# Mutating an antibody Fv against a RelE/StbE family toxin

The target is a type II toxin-antitoxin system mRNA interferase toxin of the RelE/StbE family, from a Patescibacteria bacterium.

Target sequence: MSYKLYLTRRVHKDLRSIPKDTKKHINKAISNLHGNPLPHNSKKIQNIDDYYRIRIRNYRIIYHFKKQIVTITIVKIQHRKDVYKNFP

Starting Fv, with heavy (HC) and light (LC) chains each numbered sequentially: VH: DVQLVESGGGLVQPGGSRKLSCAASGFTFSKYDMHWVRQAPEKGLEWVAYISYDGDDKYYADTVKGRFTISRDNPKNTLFLQMTSLRSEDTAMYYCAREEFLDDPDYDFLDVWGAGTTVTVSS VL: DIQLTQSPASLAVSLGQRVTISCRASESVRPLHVNYLQWYQQKPGQPPKLLIYAASNLASGVPARFSGSGSGTDFSLNIHPVEEDDIAMYFCQQTLKYPLTFGGGTKLEIK

Backbone model:
């Protein structure tokens, strides 16, 4: 079954502050939910029904998915607090 | 003395065009997302359009999509609404409004409104 | 689109009484822990003024006799005690999804 994707107003704002390279990876992961709503790197969020997260680099993509609902809603993209990318 | 002042309203014939302006003062305009909201006499408030602080993101109500264009000139502290193909149902008071968010991006509300400018579309 | 249904459409109460205005959303406006629901007051001849943000937070300068409650799809604005200065239209608004939408409004009058 193929699902529709919706990004909330919050998510459009979250994406503005994300570096372009990381944003490409995040957009790809979101797009892949269209055909696979529960990929291997998705985890159910405890204590909140029908919410899941995917980690891409230093960001978490939080979304709502319920099998009976044709739309997957991306609700938040969060950076891990106090984490920097460090390379040699 | 945060203030928003709309101008450019008036009487226009159906199919006509009009450009509204919103002059901002008392705050750093280029840091704030902005909206247009309208109110017809027999209707409540209707959101019309949104523009991000830098002008890169724009969204429109379905009732105006393709006919209205929101824009901003940050050096001049001015928000615009270009209206084309005007219809009688576009007759309303048009407000510009500033979107504020606190130190938590989960909060987004319209904290400063102008007094509005009236657009009347009649033949 | 998220539709907001306000009730009642109008009411008249005596000074000092309690008013409860309802706003019902066609789908939840609380995706995690925050309700994307505001309340605005509009006095005759004036633009709207923010009263409540995120369902229950009182905006700066708003009297404590205003309060907001509810979560998800069902929200209320309470005014107690009602004062003459409260004669106005009241609107709820959601900001979770585009298009942004307002409730149809509630007109408050004093008997």
């Amino acid at each position: 079954m193929s699902y529709k994707l919706y990004l909330t107003r919050r998510v459009h704002k979250d994406l503005r502050s994300i570096p372009k390279d990381t944003k490409k990876h995040i957009n790809k992961a979101i797009s892949n939910l269209h055909g696979n709503p529960l990929p291997h790197n998705s985890k159910k969020i405890q204590n909140i029904d029908d919410y899941y997260r995917i980690r891409i680099r230093n960001y978490r993509i939080i979304y709502h998915f319920k099998k009976q609902i044709v739309t997957i809603t991306i609700v938040k993209i969060q950076h891990r607090k106090d984490v920097y990318k460090n390379f040699p | 003395d945060v203030q928003l002042v709309e101008s450019g309203g008036g009487l226009v014939q159906p199919g006509g065009s009009r450009k509204l302006s919103c002059a901002a003062s008392g705050f750093t305009f280029s840091k704030y997302d902005m909206h247009w909201v309208r109110q017809a006499p027999e209707k409540g408030l209707e959101w019309v359009a949104y523009i991000s602080y830098d002008g890169d993101d724009k969204y429109y109500a379905d009732t105006v999509k393709g006919r209205f264009t929101i824009s901003r000139d940050n050096p001049k502290n001015t928000l615009f609404l270009q209206m084309t193909s005007l219809r009688s149902e576009d007759t309303a008071m048009y407000y510009c409004a500033r979107e504020e968010f606190l130190d938590d991006p989960d909060y987004d509300f319209l904290d400063v409104w102008g007094a509005g400018t009236t657009v009347t579309v009649s033949s | 689109d998220i539709q907001l249904t306000q009730s009642p459409a109008s009411l008249a109460v005596s000074l000092g009484q309690r008013v409860t205005i309802s706003c019902r959303a066609s789908e939840s406006v609380r995706p995690l822990h925050v309700n994307y629901l505001q309340w605005y007051q509009q006095k005759p001849g004036q633009p709207p003024k923010l009263l409540i943000y995120a369902a229950s937070n009182l905006a700066s300068g708003v009297p404590a006799r205003f309060s907001g409650s509810g979560s998800g799809t069902d929200f209320s604005l309470n005014i107690h005690p009602v004062e003459e200065d409260d004669i106005a239209m009241y609107f709820c608004q959601q900001t979770l999804k585009y298009p942004l939408t307002f409730g149809g409004g509630t007109k408050l009058e004093i008997k």

All structures and binding outcomes here are computational predictions, and none has been measured.

## HC aspartate 103 to glutamate, LC lysine 97 to leucine

HC Asp103, in CDR-H3, has no steady target contact, while LC Lys97, in CDR-L3, rests against target Tyr6. Predicted binding is improved over the starting design, so this candidate becomes the reference, the design on which further mutations are made. LC Leu97 lies against target Thr8, HC Glu103 makes no lasting contact, and HC Pro105 loses touch with target Arg10. Removing a positive charge near a basic surface may help, though neither mutation is tested alone.

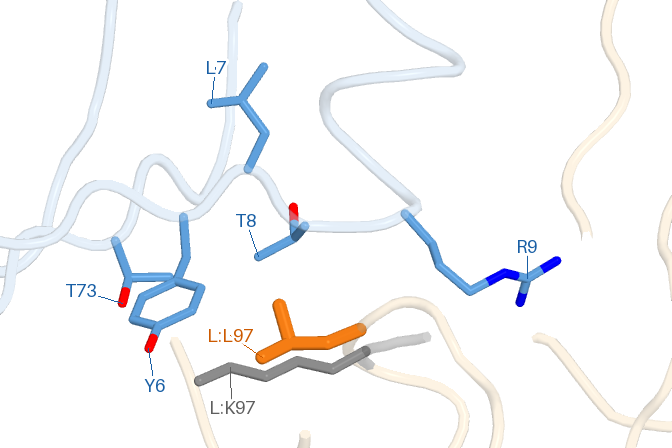
LC lysine 97 to leucine near target Tyr6, Thr8 and Arg9, with the old side chain gray, the new one orange and the target blue. Dashes in these pictures mark polar contacts in a single prediction; the description keeps to bonds found in a majority of the models.

## LC threonine 95 to alanine, leucine 96 to tryptophan and leucine 100 to aspartate

In CDR-L3, LC Thr95 grazes target Arg9 and LC Leu100 packs against it. LC Leu96 sits on target Thr8 and hydrogen-bonds to Arg9, backbone to backbone. The result is a large predicted loss, with no reliable docking arrangement. Tryptophan may crowd the backbone pairing, and aspartate removes a nonpolar surface from beside the arginine.

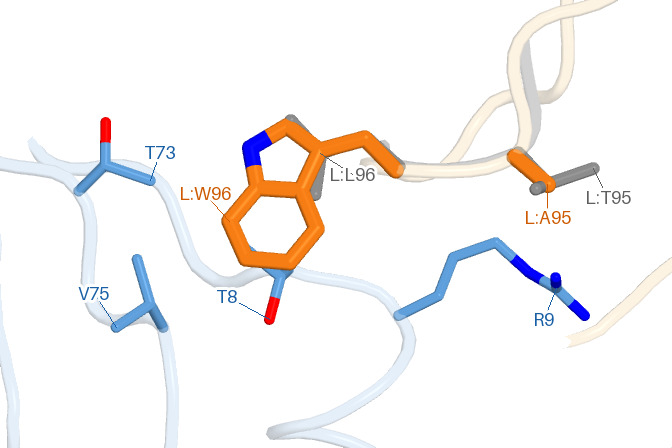
LC leucine 96 to tryptophan and threonine 95 to alanine, overlaid on the reference pose near target Thr8 and Arg9.

## HC proline 105 to glutamate, LC threonine 95 to serine

HC Pro105, in CDR-H3, has no stable contact in the reference, and LC Thr95 only brushes target Arg9. This candidate is expected to be a weaker binder. LC Ser95 gains a backbone hydrogen bond with Arg9 and HC Glu105 finds no steady partner, so the contacts do not explain the decline.

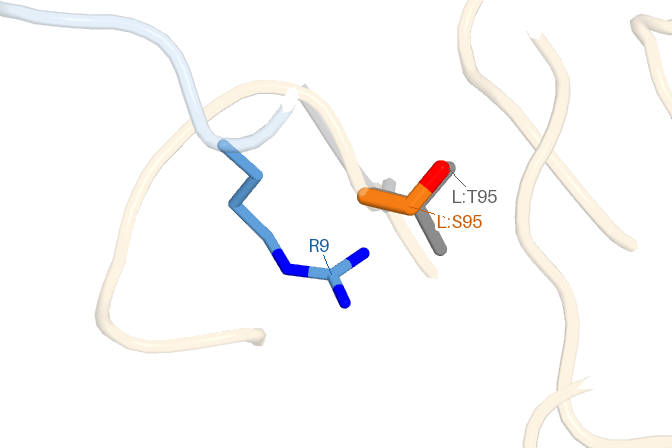
LC threonine 95 to serine beside target Arg9.

## HC tyrosine 59 to leucine, LC tyrosine 98 to histidine

Both tyrosines lean on target His12. HC Tyr59, in CDR-H2, also hydrogen-bonds to it, while LC Tyr98, in CDR-L3, hydrogen-bonds to and packs against target Arg9. Predicted binding is much weaker, and the model cannot place the antibody with confidence. Leucine has no polar group and histidine has less reach, so two holds on the target's helix may loosen together.

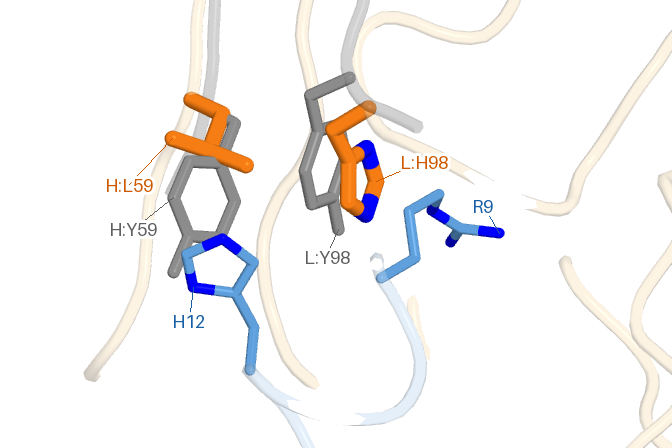
LC tyrosine 98 to histidine and HC tyrosine 59 to leucine, overlaid on the reference pose near target Arg9 and His12.

## HC tyrosine 59 to tryptophan, LC leucine 96 to glycine and leucine 100 to aspartate

HC Tyr59 engages target His12, and the two LC leucines cover target Thr8 and Arg9. By the model, this candidate is far less likely to bind, and its placement is uncertain. Glycine can still form backbone hydrogen bonds, but it offers no side chain for packing and may leave CDR-L3 too flexible. The other two mutations could also contribute.

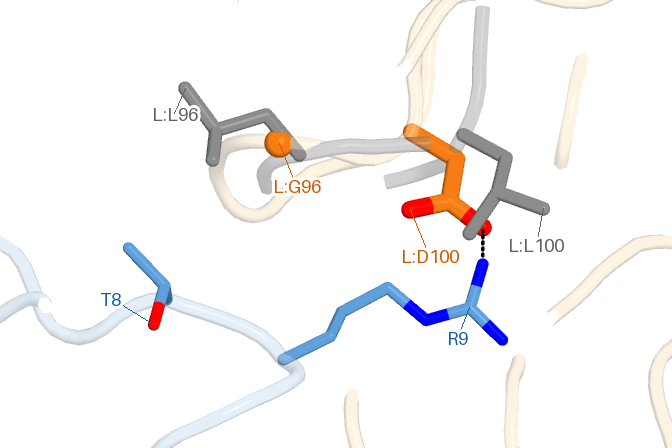
LC leucine 96 to glycine and leucine 100 to aspartate near target Thr8 and Arg9.

## HC aspartate 33 to serine, tyrosine 50 to histidine and aspartate 108 to valine

HC Asp33 (CDR-H1) forms a salt bridge with target Lys13, and HC Asp108 (CDR-H3) forms one with target Arg9. HC Tyr50 (CDR-H2) hydrogen-bonds to target Arg16. Predicted binding is sharply reduced. The antibody docks differently, with HC Val108 against target Arg55 and no steady contacts from HC Ser33 or His50. Losing two carboxylates probably undermines recognition of the basic helix.

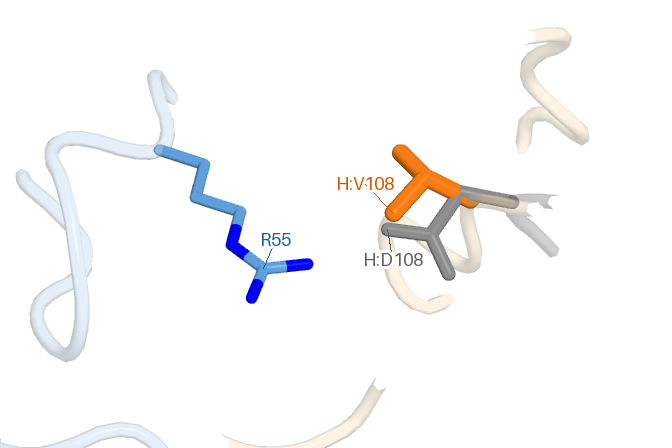
HC aspartate 108 to valine near target Arg55, with the reference overlaid on the candidate's pose.

## HC tyrosine 53 to glutamate, LC arginine 30 to tyrosine and threonine 95 to tryptophan

All three contacts are marginal: HC Tyr53 (CDR-H2) with target Arg16, LC Arg30 (CDR-L1) with target Tyr51, and LC Thr95 with target Arg9. A large predicted loss follows, and no convincing complex emerges. Such light contacts hardly account for it, though tryptophan may be too bulky for the base of CDR-L3.

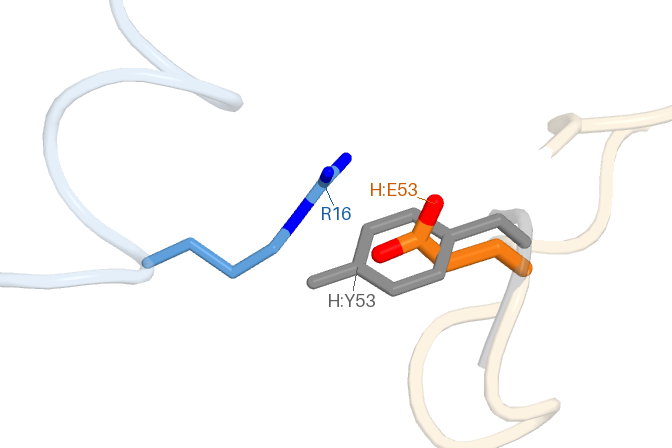
HC tyrosine 53 to glutamate, overlaid on the reference pose near target Arg16.

## HC tyrosine 59 to arginine, LC leucine 96 to tryptophan and tyrosine 98 to proline

HC Tyr59, LC Leu96 and LC Tyr98 together hold target Thr8, Arg9 and His12. The candidate is expected to be a much weaker binder, and it has no dependable pose. Arginine brings positive charge toward a basic helix, while proline and tryptophan could each distort CDR-L3.

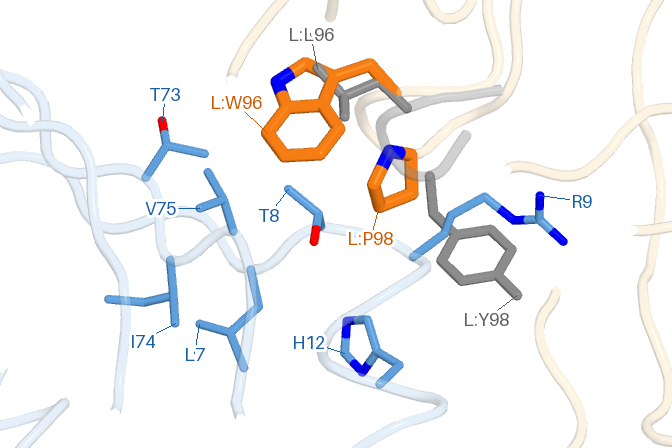
LC leucine 96 to tryptophan and tyrosine 98 to proline, overlaid on the reference pose near target Thr8, Arg9 and His12.

## HC tyrosine 53 to threonine, LC leucine 32 to phenylalanine

HC Tyr53 skims target Arg16. LC Leu32, in CDR-L1, nestles among the target's strand residues Tyr51, Ile62 and Val75, with a backbone hydrogen bond to Tyr51. Predicted binding is reduced. LC Phe32 keeps Ile62 and Val75 and reaches target Phe87, but loses Tyr51. LC His33 also leaves target Ile48, and HC Thr53 has no steady contact. The larger ring seems to unseat CDR-L1.

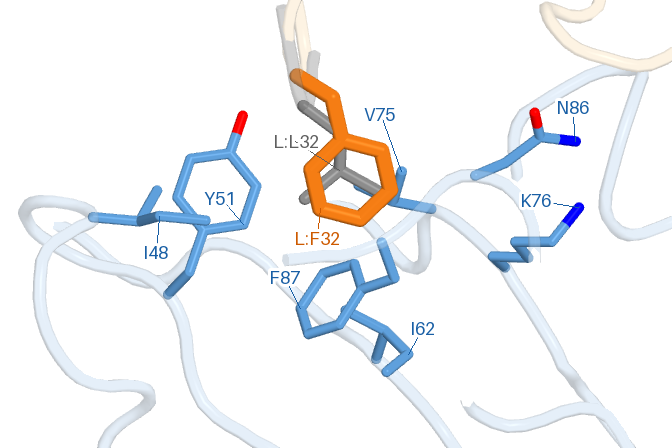
LC leucine 32 to phenylalanine among target Ile48, Tyr51, Ile62, Val75 and Phe87.

## LC valine 29 to isoleucine and proline 31 to alanine

In CDR-L1, LC Val29 makes no regular target contact and LC Pro31 rests on target Val75. The pair gives a predicted gain, and the candidate becomes the reference. LC Ala31 still touches Val75 and LC Ile29 stays off the target. With those contacts unchanged, the benefit may lie in how the loop settles once freed of the proline ring.

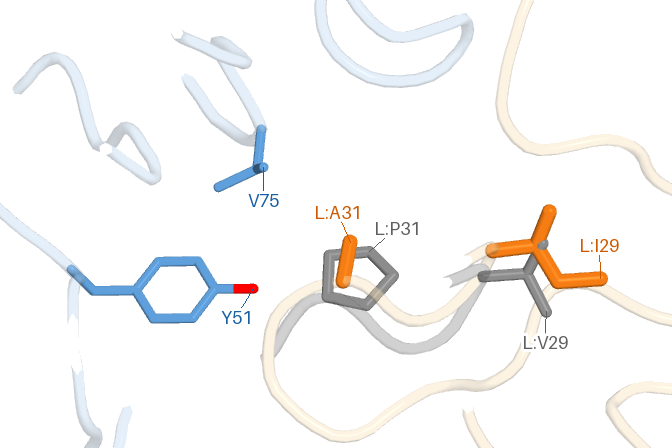
LC proline 31 to alanine and valine 29 to isoleucine near target Tyr51 and Val75.

## LC threonine 95 to serine and tyrosine 98 to asparagine

LC Thr95 lightly touches target Arg9. LC Tyr98 hydrogen-bonds to that arginine and packs against both it and target His12. Predicted binding is weaker. LC Asn98 retains Arg9 but not His12, LC Ser95 stays marginal, and LC Leu32 trades target Phe87 for Ile62. Serine 95 has now appeared in two predicted losses, hinting that threonine's methyl group supports the loop.

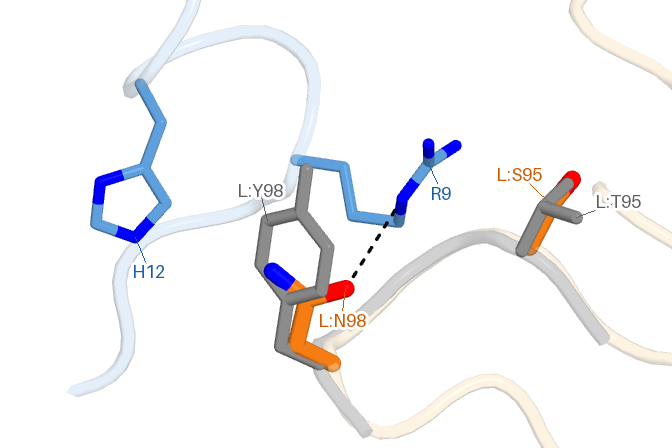
LC tyrosine 98 to asparagine and threonine 95 to serine near target Arg9 and His12.

## LC glutamate 27 to glutamine, leucine 32 to valine and tyrosine 98 to phenylalanine

LC Glu27, in CDR-L1, grazes target Tyr6. LC Leu32 now contacts target Tyr51, Val75, Lys76 and Phe87, and LC Tyr98 holds target Arg9 and His12. This candidate is less likely to bind, by the model. LC Phe98 preserves the packing but, lacking a hydroxyl, drops the hydrogen bond to Arg9. The shorter LC Val32 keeps Tyr51 and Phe87 but exchanges Val75 and Lys76 for target Ile48 and Pro88. Either change could be costly, while LC Gln27 still only grazes Tyr6.

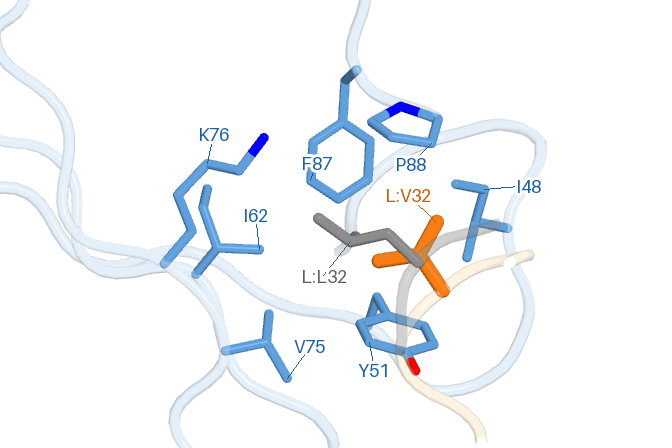
LC leucine 32 to valine among target Ile48, Tyr51, Val75, Phe87 and Pro88.

## HC proline 105 to glutamate, LC tyrosine 36 to histidine and tyrosine 98 to asparagine

Neither HC Pro105 nor LC Tyr36, in CDR-L1, touches the target consistently, whereas LC Tyr98 engages target Arg9 and His12. Predicted binding is stronger, and this candidate becomes the reference. LC Asn98 keeps the hydrogen bond and packing with Arg9, while HC Glu105 and LC His36 make no steady contact.

Elsewhere, HC Phe101 now packs against target Arg10, and HC Glu103 forms a backbone hydrogen bond with it, despite nearing the like-charged target Asp14. These additions may outweigh the packing lost between HC Tyr59 and target His12, and between LC Leu32 and target Phe87. Glutamate 105 and asparagine 98 each fared poorly alongside LC serine 95, so their value may depend on context.

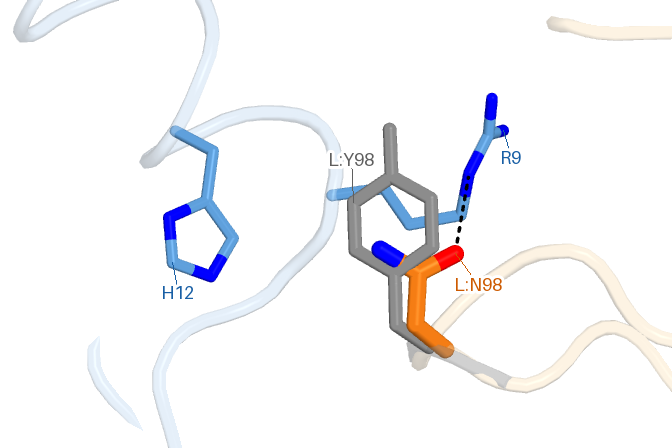
LC tyrosine 98 to asparagine near target Arg9 and His12.

## HC aspartate 54 to glutamate and aspartate 57 to lysine, LC leucine 32 to aspartate

HC Asp54 and Asp57, in CDR-H2, both form salt bridges with target Arg16. LC Leu32 lies on target Ile48, Tyr51 and Val75. The predicted loss is large. The pose shifts, pairing HC Glu54 with target Pro19 and Thr22, HC Lys57 with target His79 and Asp82, and LC Asp32 with target Arg53. HC Asp33 loses target Lys13. Reversing a charge beside Arg16 and charging a nonpolar anchor probably both disfavor the original site.

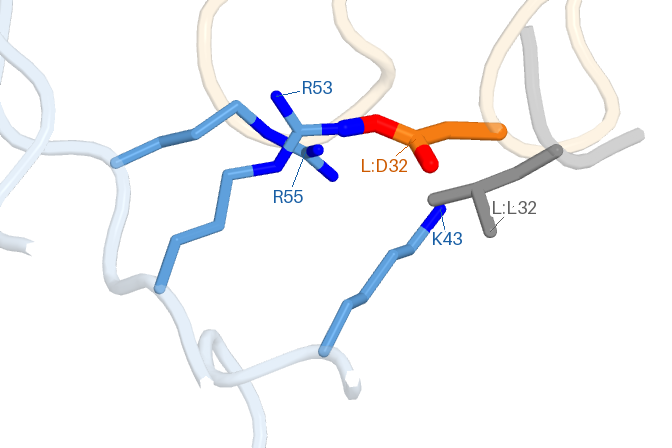
LC leucine 32 to aspartate near target Lys43, Arg53 and Arg55, with the reference overlaid on the candidate's pose.

## HC glutamate 99 to tyrosine, LC leucine 96 to isoleucine

HC Glu99, in CDR-H3, forms salt bridges with both target Arg9 and Lys13, while LC Leu96 holds target Thr8 and the Arg9 backbone. Predicted binding is greatly reduced, with no trustworthy pose. Replacing a carboxylate between two positive charges with a neutral ring is the likelier cause, although isoleucine's branching could also disturb the backbone pairing.

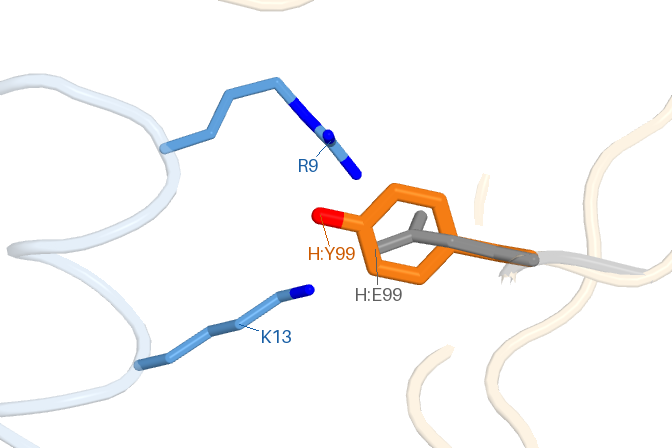
HC glutamate 99 to tyrosine, overlaid on the reference pose near target Arg9 and Lys13.

## HC serine 52 to proline, LC histidine 33 to tyrosine and leucine 97 to tyrosine

HC Ser52, in CDR-H2, brushes target Arg16. LC His33 sits against target Ile48, and LC Leu97 against target Tyr6 and Thr8. By the model, this candidate is much less likely to bind. It docks another way, with HC Pro52 on target Lys13, LC Tyr33 on target His34, and LC Tyr97 among target Lys20, Lys23 and Lys24. The tyrosines may overfill the original site, or proline may bend the loop that presents HC Asp54 and Asp57.

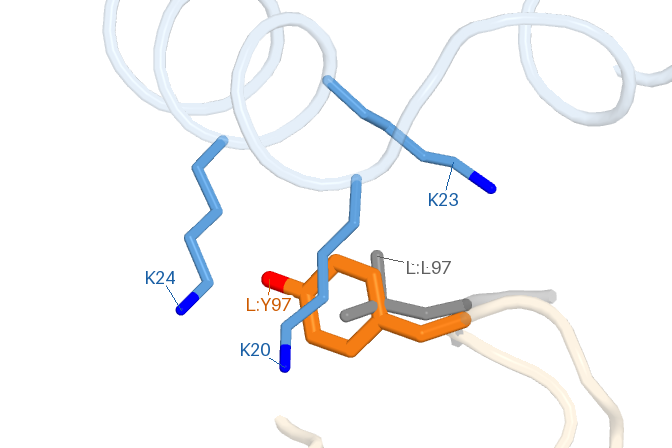
LC leucine 97 to tyrosine near target Lys20, Lys23 and Lys24, with the reference overlaid on the candidate's pose.

## HC glutamate 103 to aspartate and aspartate 108 to glycine, LC asparagine 98 to tyrosine

HC Glu103 has its backbone hydrogen bond with target Arg10. HC Asp108 forms a salt bridge with target Arg9, which LC Asn98 also holds. Predicted binding is far weaker. In an altered pose, HC Asp103 pairs with target Arg53 and Arg55, HC Gly108 grazes target Arg80, and LC Tyr98 meets target Arg57 and Asn58. Two mutations merely restore starting residues, so suspicion falls on the loss of HC Asp108, whose earlier replacement also accompanied a change of pose.

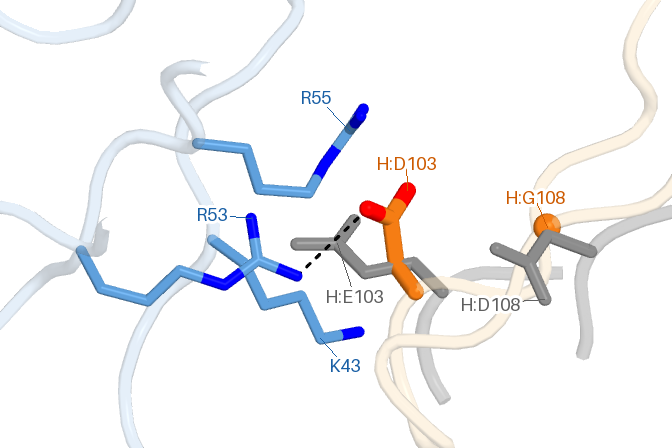
HC glutamate 103 to aspartate and aspartate 108 to glycine near target Lys43, Arg53 and Arg55, with the reference overlaid on the candidate's pose.

## HC glutamate 103 to lysine, LC leucine 100 to phenylalanine

HC Glu103 hydrogen-bonds to target Arg10 and lies close to target Asp14, while LC Leu100 packs against target Arg9. The outcome is a large predicted loss. The contacts do not explain it, since HC Lys103 keeps the backbone hydrogen bond, the like-charge pairing disappears, and LC Phe100 still touches Arg9. Lysine may be unwelcome on this largely positive surface, or phenylalanine may crowd the arginine.

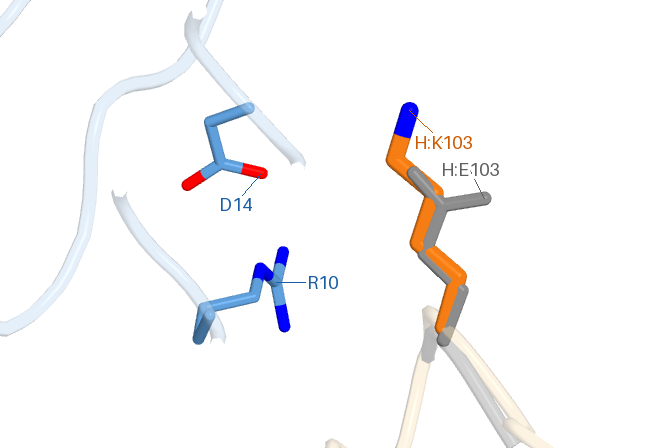
HC glutamate 103 to lysine near target Arg10 and Asp14.

## The resulting design and the target's preferences

The best design carries HC Glu103 and Glu105 with LC Ile29, Ala31, His36, Leu97 and Asn98. It has a confidently modelled interface and is expected to be a much stronger binder than the starting Fv.

Its sequence is: VH: DVQLVESGGGLVQPGGSRKLSCAASGFTFSKYDMHWVRQAPEKGLEWVAYISYDGDDKYYADTVKGRFTISRDNPKNTLFLQMTSLRSEDTAMYYCAREEFLEDEDYDFLDVWGAGTTVTVSS VL: DIQLTQSPASLAVSLGQRVTISCRASESIRALHVNHLQWYQQKPGQPPKLLIYAASNLASGVPARFSGSGSGTDFSLNIHPVEEDDIAMYFCQQTLLNPLTFGGGTKLEIK

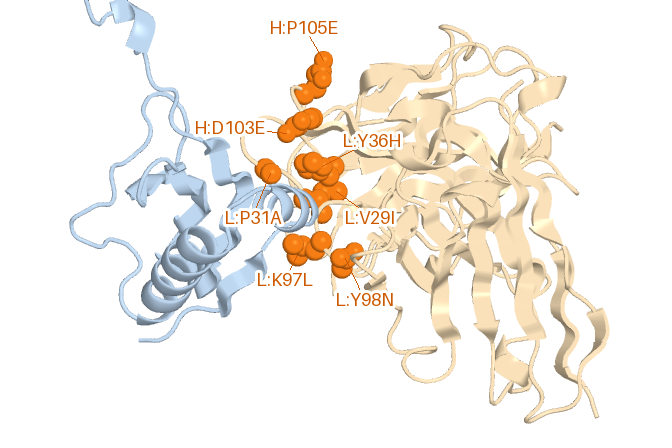
The whole final complex, with the target pale blue, the binder pale orange and the side chains that differ from the start as orange spheres.

The predictions favor an acidic heavy chain facing the target's basic helix. HC Glu99 and Asp108 pair with target Arg9, HC Asp33 and Glu99 with Lys13, HC Asp106 with Arg10, and HC Asp54 and Asp57 with Arg16. HC Phe101 and Glu103 add packing and a backbone hydrogen bond at Arg10.

On the light chain, they favor modest nonpolar side chains: LC Leu96, Leu97 and Leu100 around target Tyr6, Thr8 and Arg9, and LC Ala31 and Leu32, with His33, over target Ile48, Tyr51 and Val75. LC position 98 suits a residue that can hydrogen-bond to target Arg9, and LC position 95 is best left as threonine.

Although the mutations are never tested singly, the predictions argue against removing the heavy chain's carboxylates, adding positive charge near the helix, or replacing the light chain's contact leucines with aromatic, acidic or very small residues.